# Editing a nanobody against a DUF952 domain-containing protein

The surface in question, on a DUF952 domain-containing protein, is built mostly from helices and loops, with a small contribution from strands. It mixes aromatic and aliphatic side chains with polar and charged ones. What should a nanobody place against it?

Target sequence: MIFHITRMEEWEKATQEGMYTSQHLEKEGFIHCADPHQIIKVANSLFQNQTGLAILAIDPTQVSAEIKYEDLYNVGEDFPHIYGPLNIEAVICVSTFGPENDGTFRLPTRMKELLRD

Starting nanobody: EVQLVESGGGLVQPGGSLRLSCAASGRTLWIAYMGWFRQAPGQEREFVALIFLPSGSTDYSDSAKGRFTISRDNAKNTVYLQMNSLKPEDTGVYFCAAELAEFDYWQYWGQGTQVTVSS

Backbone model:
């Protein structure tokens, strides 16, 4: 299972259109994702104090576009990247995603339960 | 935390060429874009060129297309702006900038390097 953070309005648009694309996909050619052990570090590094976010839990076996593990931003570890539009059938859980009182993020309980096994 | 240092500016005659460099250092994690902006005295800072570091994809302002080329050295966290067929209108301070992944604004700026095109 991999995760993607986006704006809630971008997810709402995707459900209407049947496919998730983002401004980053159009400009950059991929959707940036993270493994379970990476996602909170990504959130705290890039999204701190931001509101209006959604987190998507994605089944990588159902994603129609190619997934590549790459260190595109020189972080020191590889991240999953989806090279094309994301078919919404591959998204198995969506949650609002907001910072805690201290401005940092935690994985929503629903998402933690998906990972317990 | 990211420091950007420009170099390569100077005085050149119309029709001449210059190559600017911008080296990124410090906490260079998550940099997605690097680019060049310029500002003439009394004018707003304007976009010149950018490069998306993961793929090398580029974009240029209308005034830069066909004359300027942005490129990257992956190993050095350095971008270059090759400026050919320079005109007096290209005179200004050239700033390097960097944008982190998943942002849509330029977080880090260099101090600038002067480019002067005059006969």
């Amino acid at each position: 299972m991999i995760f993607h953070i986006t704006r809630m309005e971008e997810w709402e648009k995707a459900t209407q259109e049947g496919m998730y694309t983002s401004q980053h996909l159009e400009k950059e050619g991929f959707i940036h994702c993270a493994d379970p052990h990476q996602i909170i570090k990504v959130a705290n590094s890039l999204f701190q104090n931001q509101t209006g976010l959604a987190i998507l839990a994605i089944d990588p076996t159902q994603v129609s576009a190619e997934i590549k593990y790459e260190d595109l931003y020189n972080v020191g570890e590889d991240f999953p990247h989806i090279y094309g539009p994301l078919n919404i059938e591959a998204v198995i859980c969506v949650s609002t995603f907001g910072p805690e009182n201290d401005g940092t993020f935690r994985l929503p309980t629903r998402m933690k339960e998906l990972l317990r096994d | 935390e990211v420091q950007l240092v420009e170099s390569g500016g100077g005085l050149v005659q119309p029709g001449g060429s210059l190559r600017l460099s911008c080296a990124a250092s410090g906490r260079t994690l998550w940099i997605a874009y690097m680019g060049w902006f310029r500002q003439a005295p009394g004018q707003e800072r304007e976009f010149v060129a950018l490069i998306f570091l993961p793929s090398g994809s580029t974009d240029y302002s209308d005034s830069a297309k066909g004359r300027f080329t942005i490129s990257r050295d992956n190993a050095k966290n350095t971008v270059y702006l090759q400026m050919n067929s320079l005109k007096p209108e290209d005179t200004g301070v050239y700033f390097c900038a960097a944008e982190l992944a998943e942002f849509d604004y330029w977080q880090y700026w260099g101090q600038g390097t002067q480019v002067t095109v005059s006969s």

Every structure and binding outcome here is a computed prediction, and none comes from an experiment. Residues are numbered sequentially along each chain, not by an antibody scheme. Each variant makes one edit to the baseline, the best binder so far.

## Variant 1: A32F

Ala32 sits in the binder's CDR1 loop. Its contacts are unknown, because the starting design cannot be placed reliably on the target. Does phenylalanine here favour binding or disfavour it?

Prediction: Disfavours it. The placement stays uncertain, so no contact explains the loss.

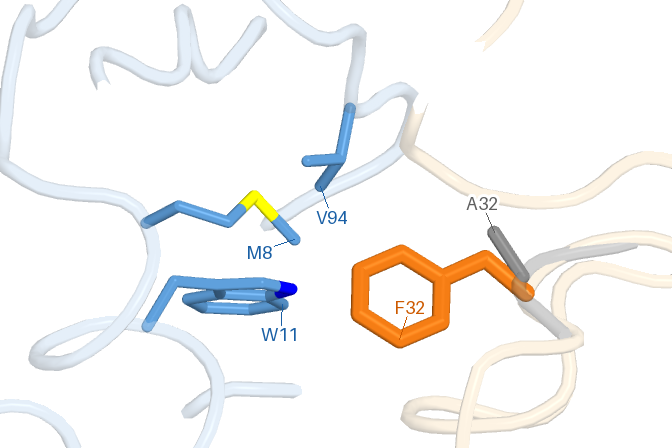
A32F, with the old binder laid onto the new pose: old side chain gray, new one orange, and target Met8, Trp11 and Val94 blue. The close-ups each come from a single predicted structure, whose polar contacts are dashed; the description keeps to bonds found in a majority of the models.

## Variant 2: F103R

In the binder's CDR3, Phe103, also without known partners, becomes a positively charged arginine. Verdict on F103R?

Prediction: Neutral. Arg103 lies against target Leu46 and hydrogen-bonds to its backbone, but that brings no clear advantage, and the edit is dropped.

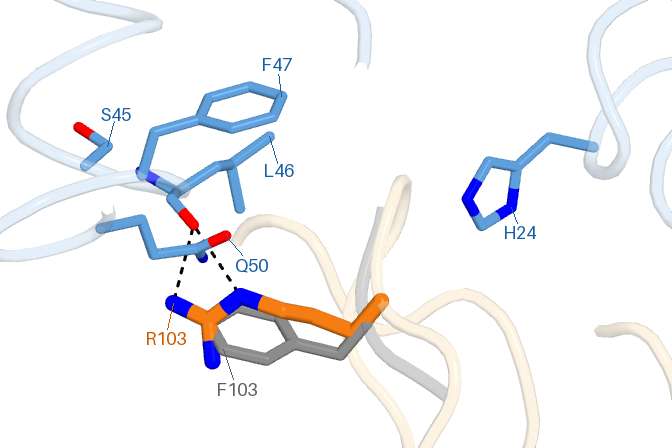
F103R beside target His24, Ser45, Leu46, Phe47 and Gln50.

## Variant 3: F103G

Now the same Phe103 loses its side chain altogether. Does the glycine variant outperform the baseline at binding?

Prediction: No, it underperforms. No dependable pose emerges, though glycine may make the loop too flexible.

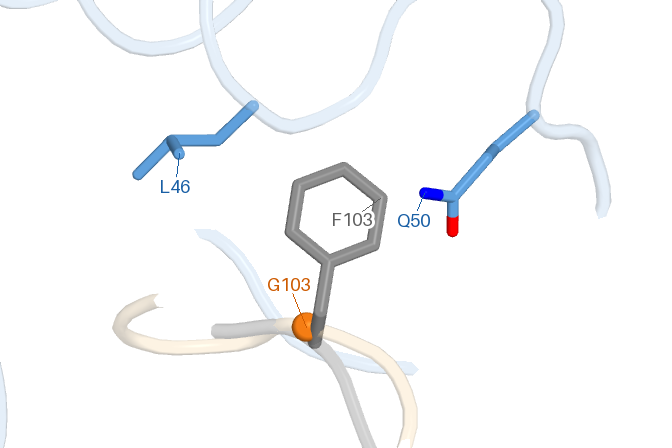
F103G near target Leu46 and Gln50.

## Variant 4: W30L

The binder's Trp30, in CDR1, has no contacts we can yet trust. With leucine there, does the binder hold the target more or less avidly?

Prediction: Less avidly, it seems. The pose remains unresolved; perhaps leucine cannot replace the broad face of the indole ring.

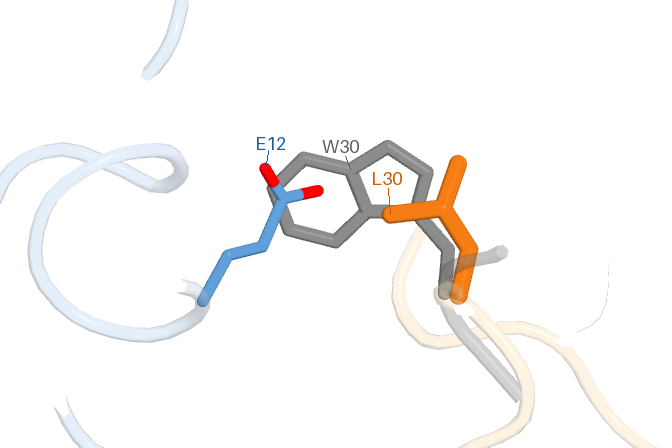
W30L with target Glu12, the old binder laid onto the new pose.

## Variant 5: Y33R

Still in CDR1, the binder's Tyr33, its partners unknown, trades a ring for a charge. Does arginine help binding or hinder it?

Prediction: Neither, it seems. There is no reliable structure to tell us why, and tyrosine stays.

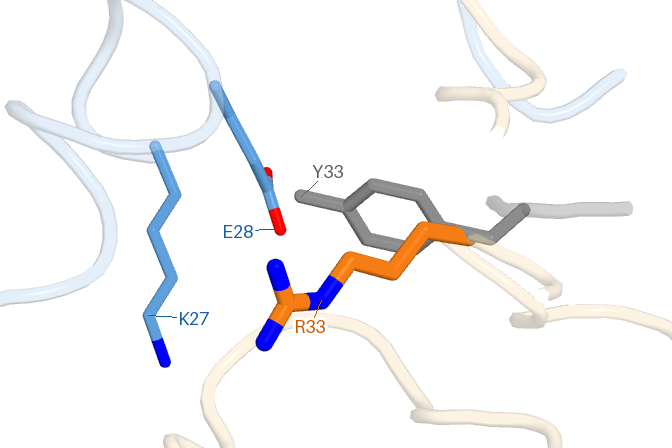
Y33R alongside target Lys27 and Glu28.

## Variant 6: L100R

The binder's Leu100, a hydrophobic CDR3 residue with no established contacts, becomes arginine. What is the verdict?

Prediction: Beneficial. The binder now has a credible pose, with Arg100 hydrogen-bonded to the backbone of target Ser45. Its long, polar side chain plausibly supplies an anchor that leucine cannot. L100R joins the baseline.

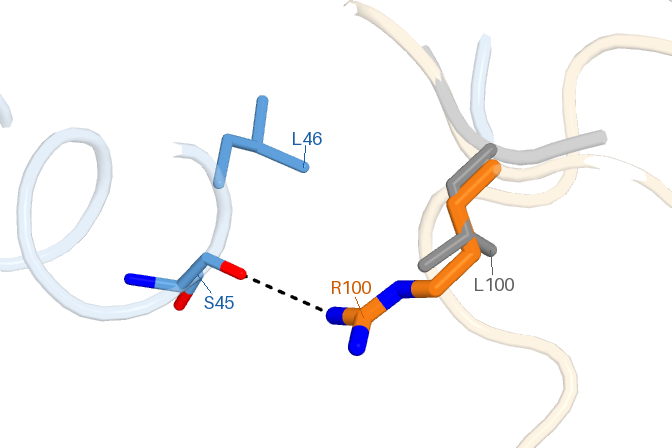
L100R with target Ser45 and Leu46.

## Variant 7: A32S

In this baseline, the binder's Ala32 rests on target Tyr73. Serine adds just a hydroxyl. Does the variant outperform the baseline?

Prediction: No, it underperforms badly. The pose becomes uncertain again. A hydroxyl may be costly to bury against the ring, at least in this version of the binder.

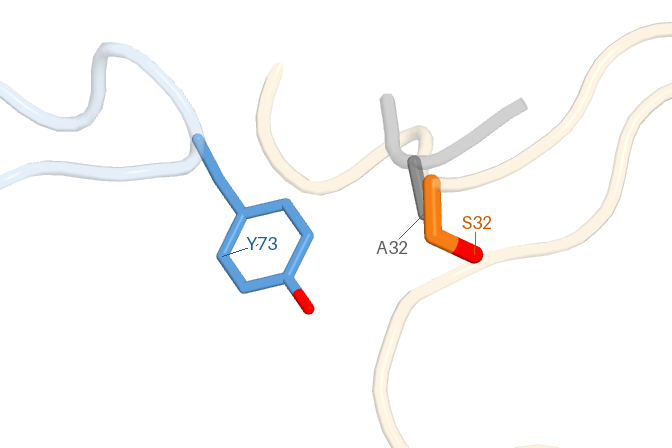
A32S next to target Tyr73.

## Variant 8: A101L

The binder's Ala101, in CDR3, touches target Leu46 and Tyr73. After enlarging it to leucine, is binding more or less avid?

Prediction: Less avid, apparently. The binder can no longer be placed with confidence, which suggests that the space suits only a small side chain.

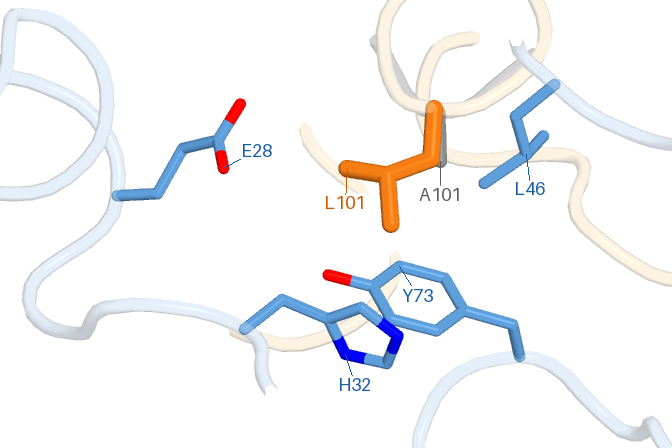
A101L among target Glu28, His32, Leu46 and Tyr73.

## Variant 9: Y33W

The binder's Tyr33 now leans on target Glu28 and hydrogen-bonds to it. Does tryptophan favour binding or disfavour it?

Prediction: Disfavours it. No trustworthy pose remains. The larger ring, lacking a hydroxyl, probably cannot reproduce tyrosine's fit against the glutamate.

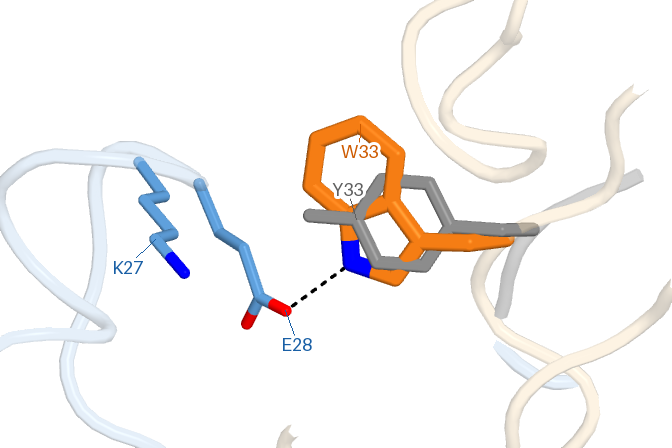
Y33W near target Lys27 and Glu28.

## Variant 10: L29S

In CDR1, the binder's Leu29 only grazes target Tyr73, Asn74 and Val75. Verdict on serine?

Prediction: Beneficial. Ser29 settles against target Val75, while binder Trp30 loses contact with target Ser45. A small polar residue may suit this loop better than a hydrophobic one with little to bury itself against. L29S is carried forward.

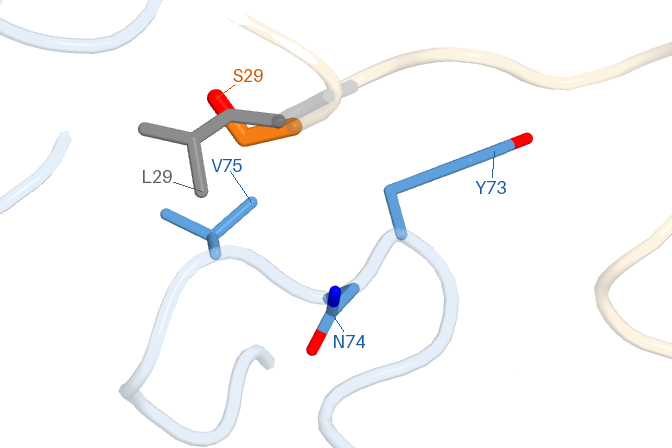
L29S beside target Tyr73, Asn74 and Val75.

## Variant 11: E102S

The binder's Glu102, in CDR3, lies against target Leu46 and Phe47. Does a variant with short, uncharged serine beat the baseline at binding?

Prediction: No, they perform alike. Ser102 keeps only the Phe47 contact, so glutamate's length and charge seem to offer little net benefit. The baseline retains Glu102.

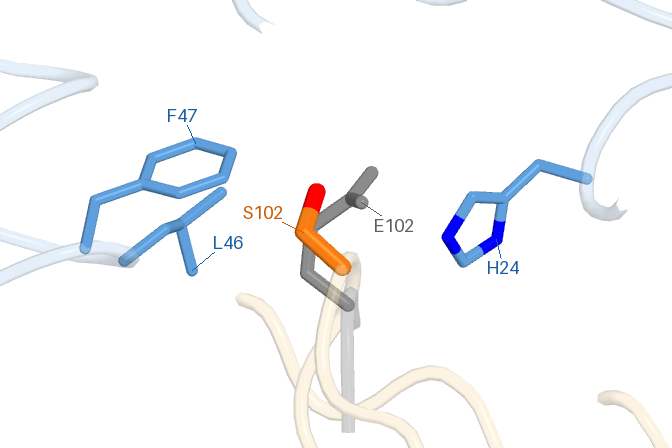
E102S with target His24, Leu46 and Phe47.

## Variant 12: F103H

The binder's Phe103 just brushes target Leu46. After a change to histidine, does the binder bind more or less avidly?

Prediction: More avidly, it seems. His103 presses on Leu46 and hydrogen-bonds to its backbone. Arginine makes those contacts without a gain in the starting design, so histidine's compact ring, or the intervening edits, may also matter. F103H enters the baseline.

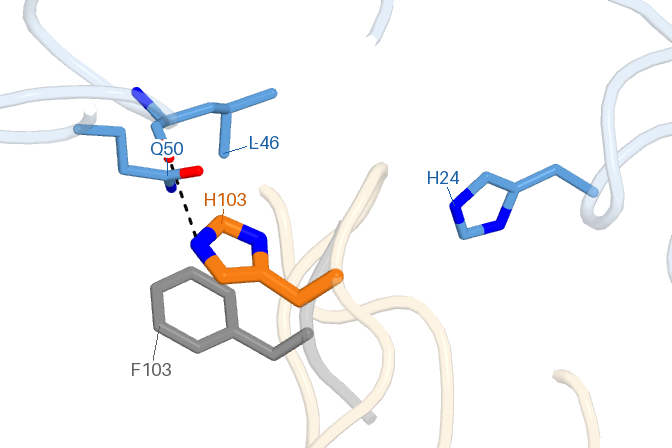
F103H near target His24, Leu46 and Gln50.

## Variant 13: A101L

In the updated baseline, the binder's Ala101 contacts only target Tyr73. Does leucine now favour binding or disfavour it?

Prediction: Strongly disfavours it. Leu101 reaches target His32, Leu46 and Tyr73, and binder Glu102 no longer sits near the like charge of target Glu28. Both sound helpful, but the extra bulk probably disturbs the seating of CDR3.

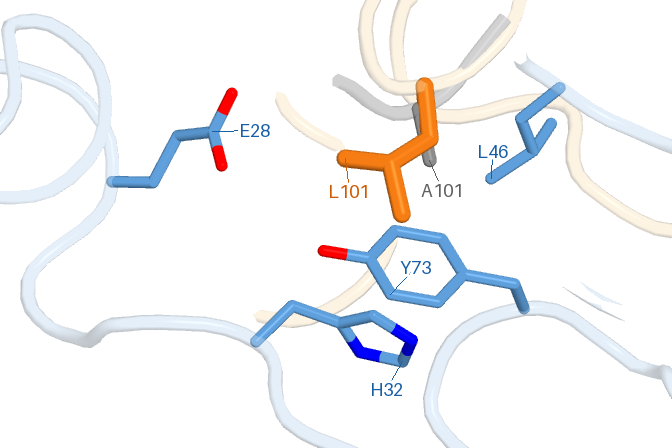
A101L amid target Glu28, His32, Leu46 and Tyr73.

## Variant 14: A32S

The binder's Ala32 still rests on target Tyr73. What is the verdict on serine in this baseline?

Prediction: Neutral. Ser32 preserves the contact, and the edit is not kept. With L29S and F103H in place, the interface may be secure enough to tolerate the hydroxyl: the same edit can fare differently in a different background.

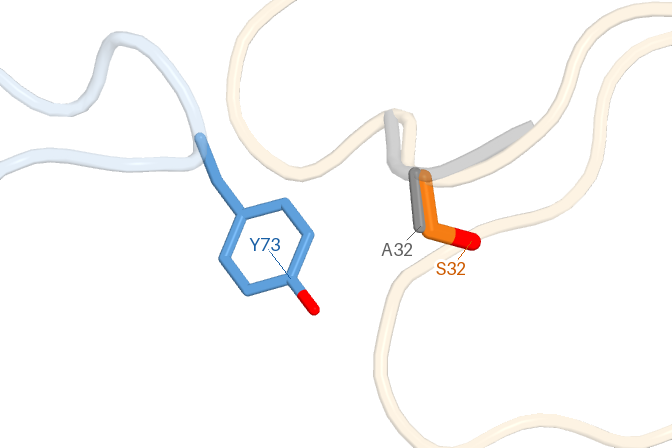
A32S beside target Tyr73.

## Variant 15: E102W

The binder's Glu102 touches target Leu46 and Phe47 and lies near the negative charge of target Glu28. Does a tryptophan variant outperform the baseline?

Prediction: No, it falls far short. Trp102 contacts target His4, Ile5, His32, Cys33, Val42, Leu46 and Phe47. Target Lys27 gains packing from binder Tyr33 and a salt bridge with binder Glu99, while the backbone of binder His103 hydrogen-bonds to target His24.

However, binder Trp30 loses its contact with target His32. The new ring may compete with Trp30 for space, at a cost the added contacts do not repay.

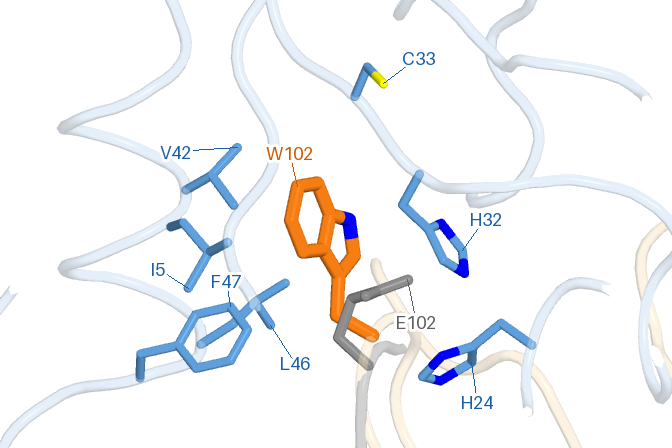
E102W among target Ile5, His24, His32, Cys33, Val42, Leu46 and Phe47.

## Variant 16: H103M

The binder's His103 both touches target Leu46 and hydrogen-bonds to its backbone. With methionine instead, is binding more or less avid?

Prediction: Less avid, it appears. Met103 merely skims target Leu46 and Gln50. The hydrogen bond is gone and the fit is looser, which together likely explain the decline.

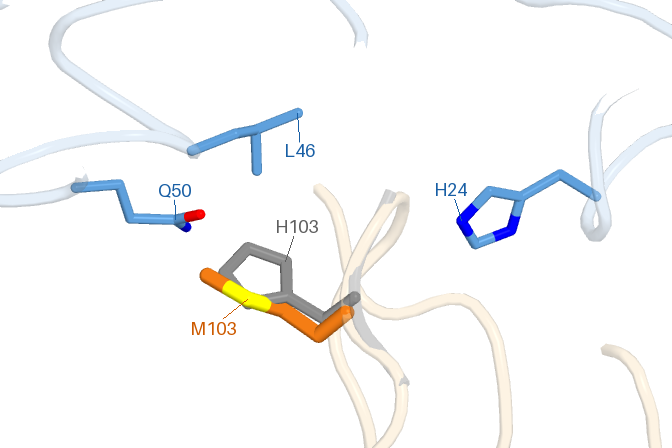
H103M with target His24, Leu46 and Gln50.

## Variant 17: Q107D

The binder's Gln107, late in CDR3, makes no lasting contact with the target. Does negatively charged aspartate favour binding or disfavour it?

Prediction: Favours it. Asp107 has no consistent target partner either, and binder His103 loses its packing against target Leu46, so the contacts do not explain the gain. An effect on loop shape or overall charge is possible. Q107D is kept.

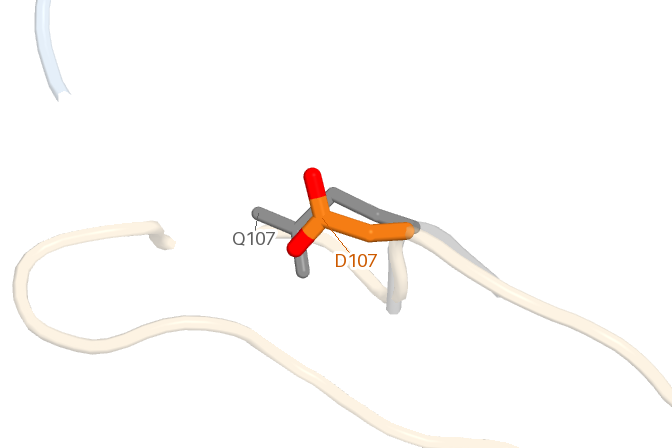
Q107D, with no target residue near enough to draw.

## Variant 18: S29V

The binder's Ser29 sits against target Val75. Verdict on branched, hydrophobic valine in its place?

Prediction: Severely detrimental. Val29 meets target Asn74 instead, and binder Phe52 loses contact with target Tyr73. As with leucine, a larger nonpolar group seems to fit this spot poorly, here perhaps shifting CDR2 as well.

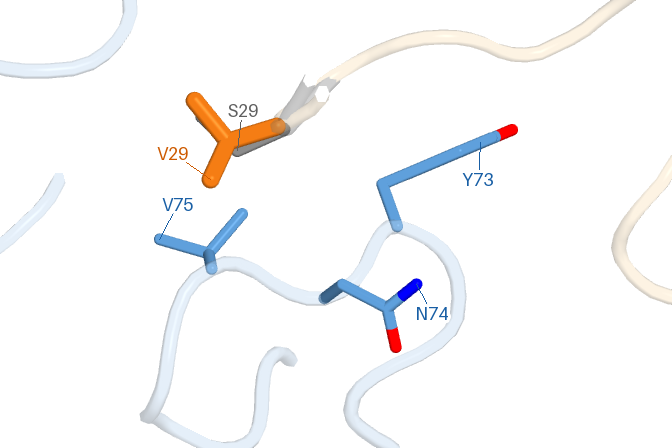
S29V alongside target Tyr73, Asn74 and Val75.

## Variant 19: P54D

In CDR2, the binder's Pro54 nestles against target Leu72 and Tyr73. Does the aspartate variant outperform the baseline at binding?

Prediction: No, it underperforms by a wide margin. The pose is no longer reliable. Replacing a rigid, nonpolar ring with a charge may both loosen the loop and spoil a hydrophobic contact.

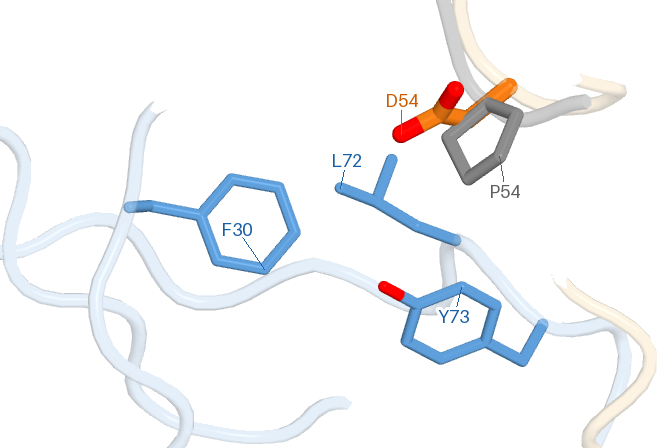
P54D near target Phe30, Leu72 and Tyr73.

## What does this target want from a binder?

The best design combines L29S, L100R, F103H and Q107D. It has a confidently modelled interface and is predicted to bind far better than the starting nanobody.

Final sequence: EVQLVESGGGLVQPGGSLRLSCAASGRTSWIAYMGWFRQAPGQEREFVALIFLPSGSTDYSDSAKGRFTISRDNAKNTVYLQMNSLKPEDTGVYFCAAERAEHDYWDYWGQGTQVTVSS

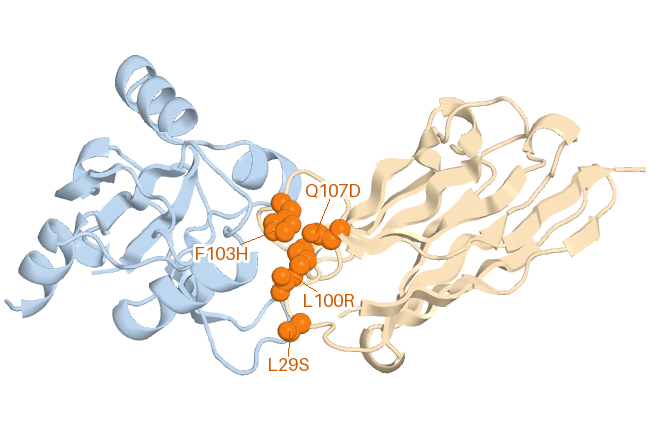
The whole final complex, target pale blue and binder pale orange, with side chains that differ from the start as orange spheres.

The predictions favour a largely nonpolar core around target Tyr73, which binder Trp30, Ala32, Phe52, Pro54 and Ala101 all touch. Trp30 also makes a backbone-to-backbone hydrogen bond with that tyrosine and reaches target His32, Val42, Leu46, Val75 and Phe79. On the binder, the preference is for a large aromatic at 30, proline at 54, small residues at 32 and 101, and small, polar serine at 29. Phe52 is never edited, so its importance is untested.

Around that core, the predictions favour hydrogen-bonding side chains: binder Tyr33 to target Glu28, and binder Arg100 and His103 to the backbones of target Ser45 and Leu46, respectively. Binder position 102 accepts glutamate or serine, and aspartate at 107 appears to help indirectly.

They argue against added bulk at binder positions 32, 101 and 102, leucine or valine at 29, tryptophan at 33, aspartate at 54, and glycine or methionine at 103. On this surface, a side chain that fits is expected to serve binding better than one that simply touches more.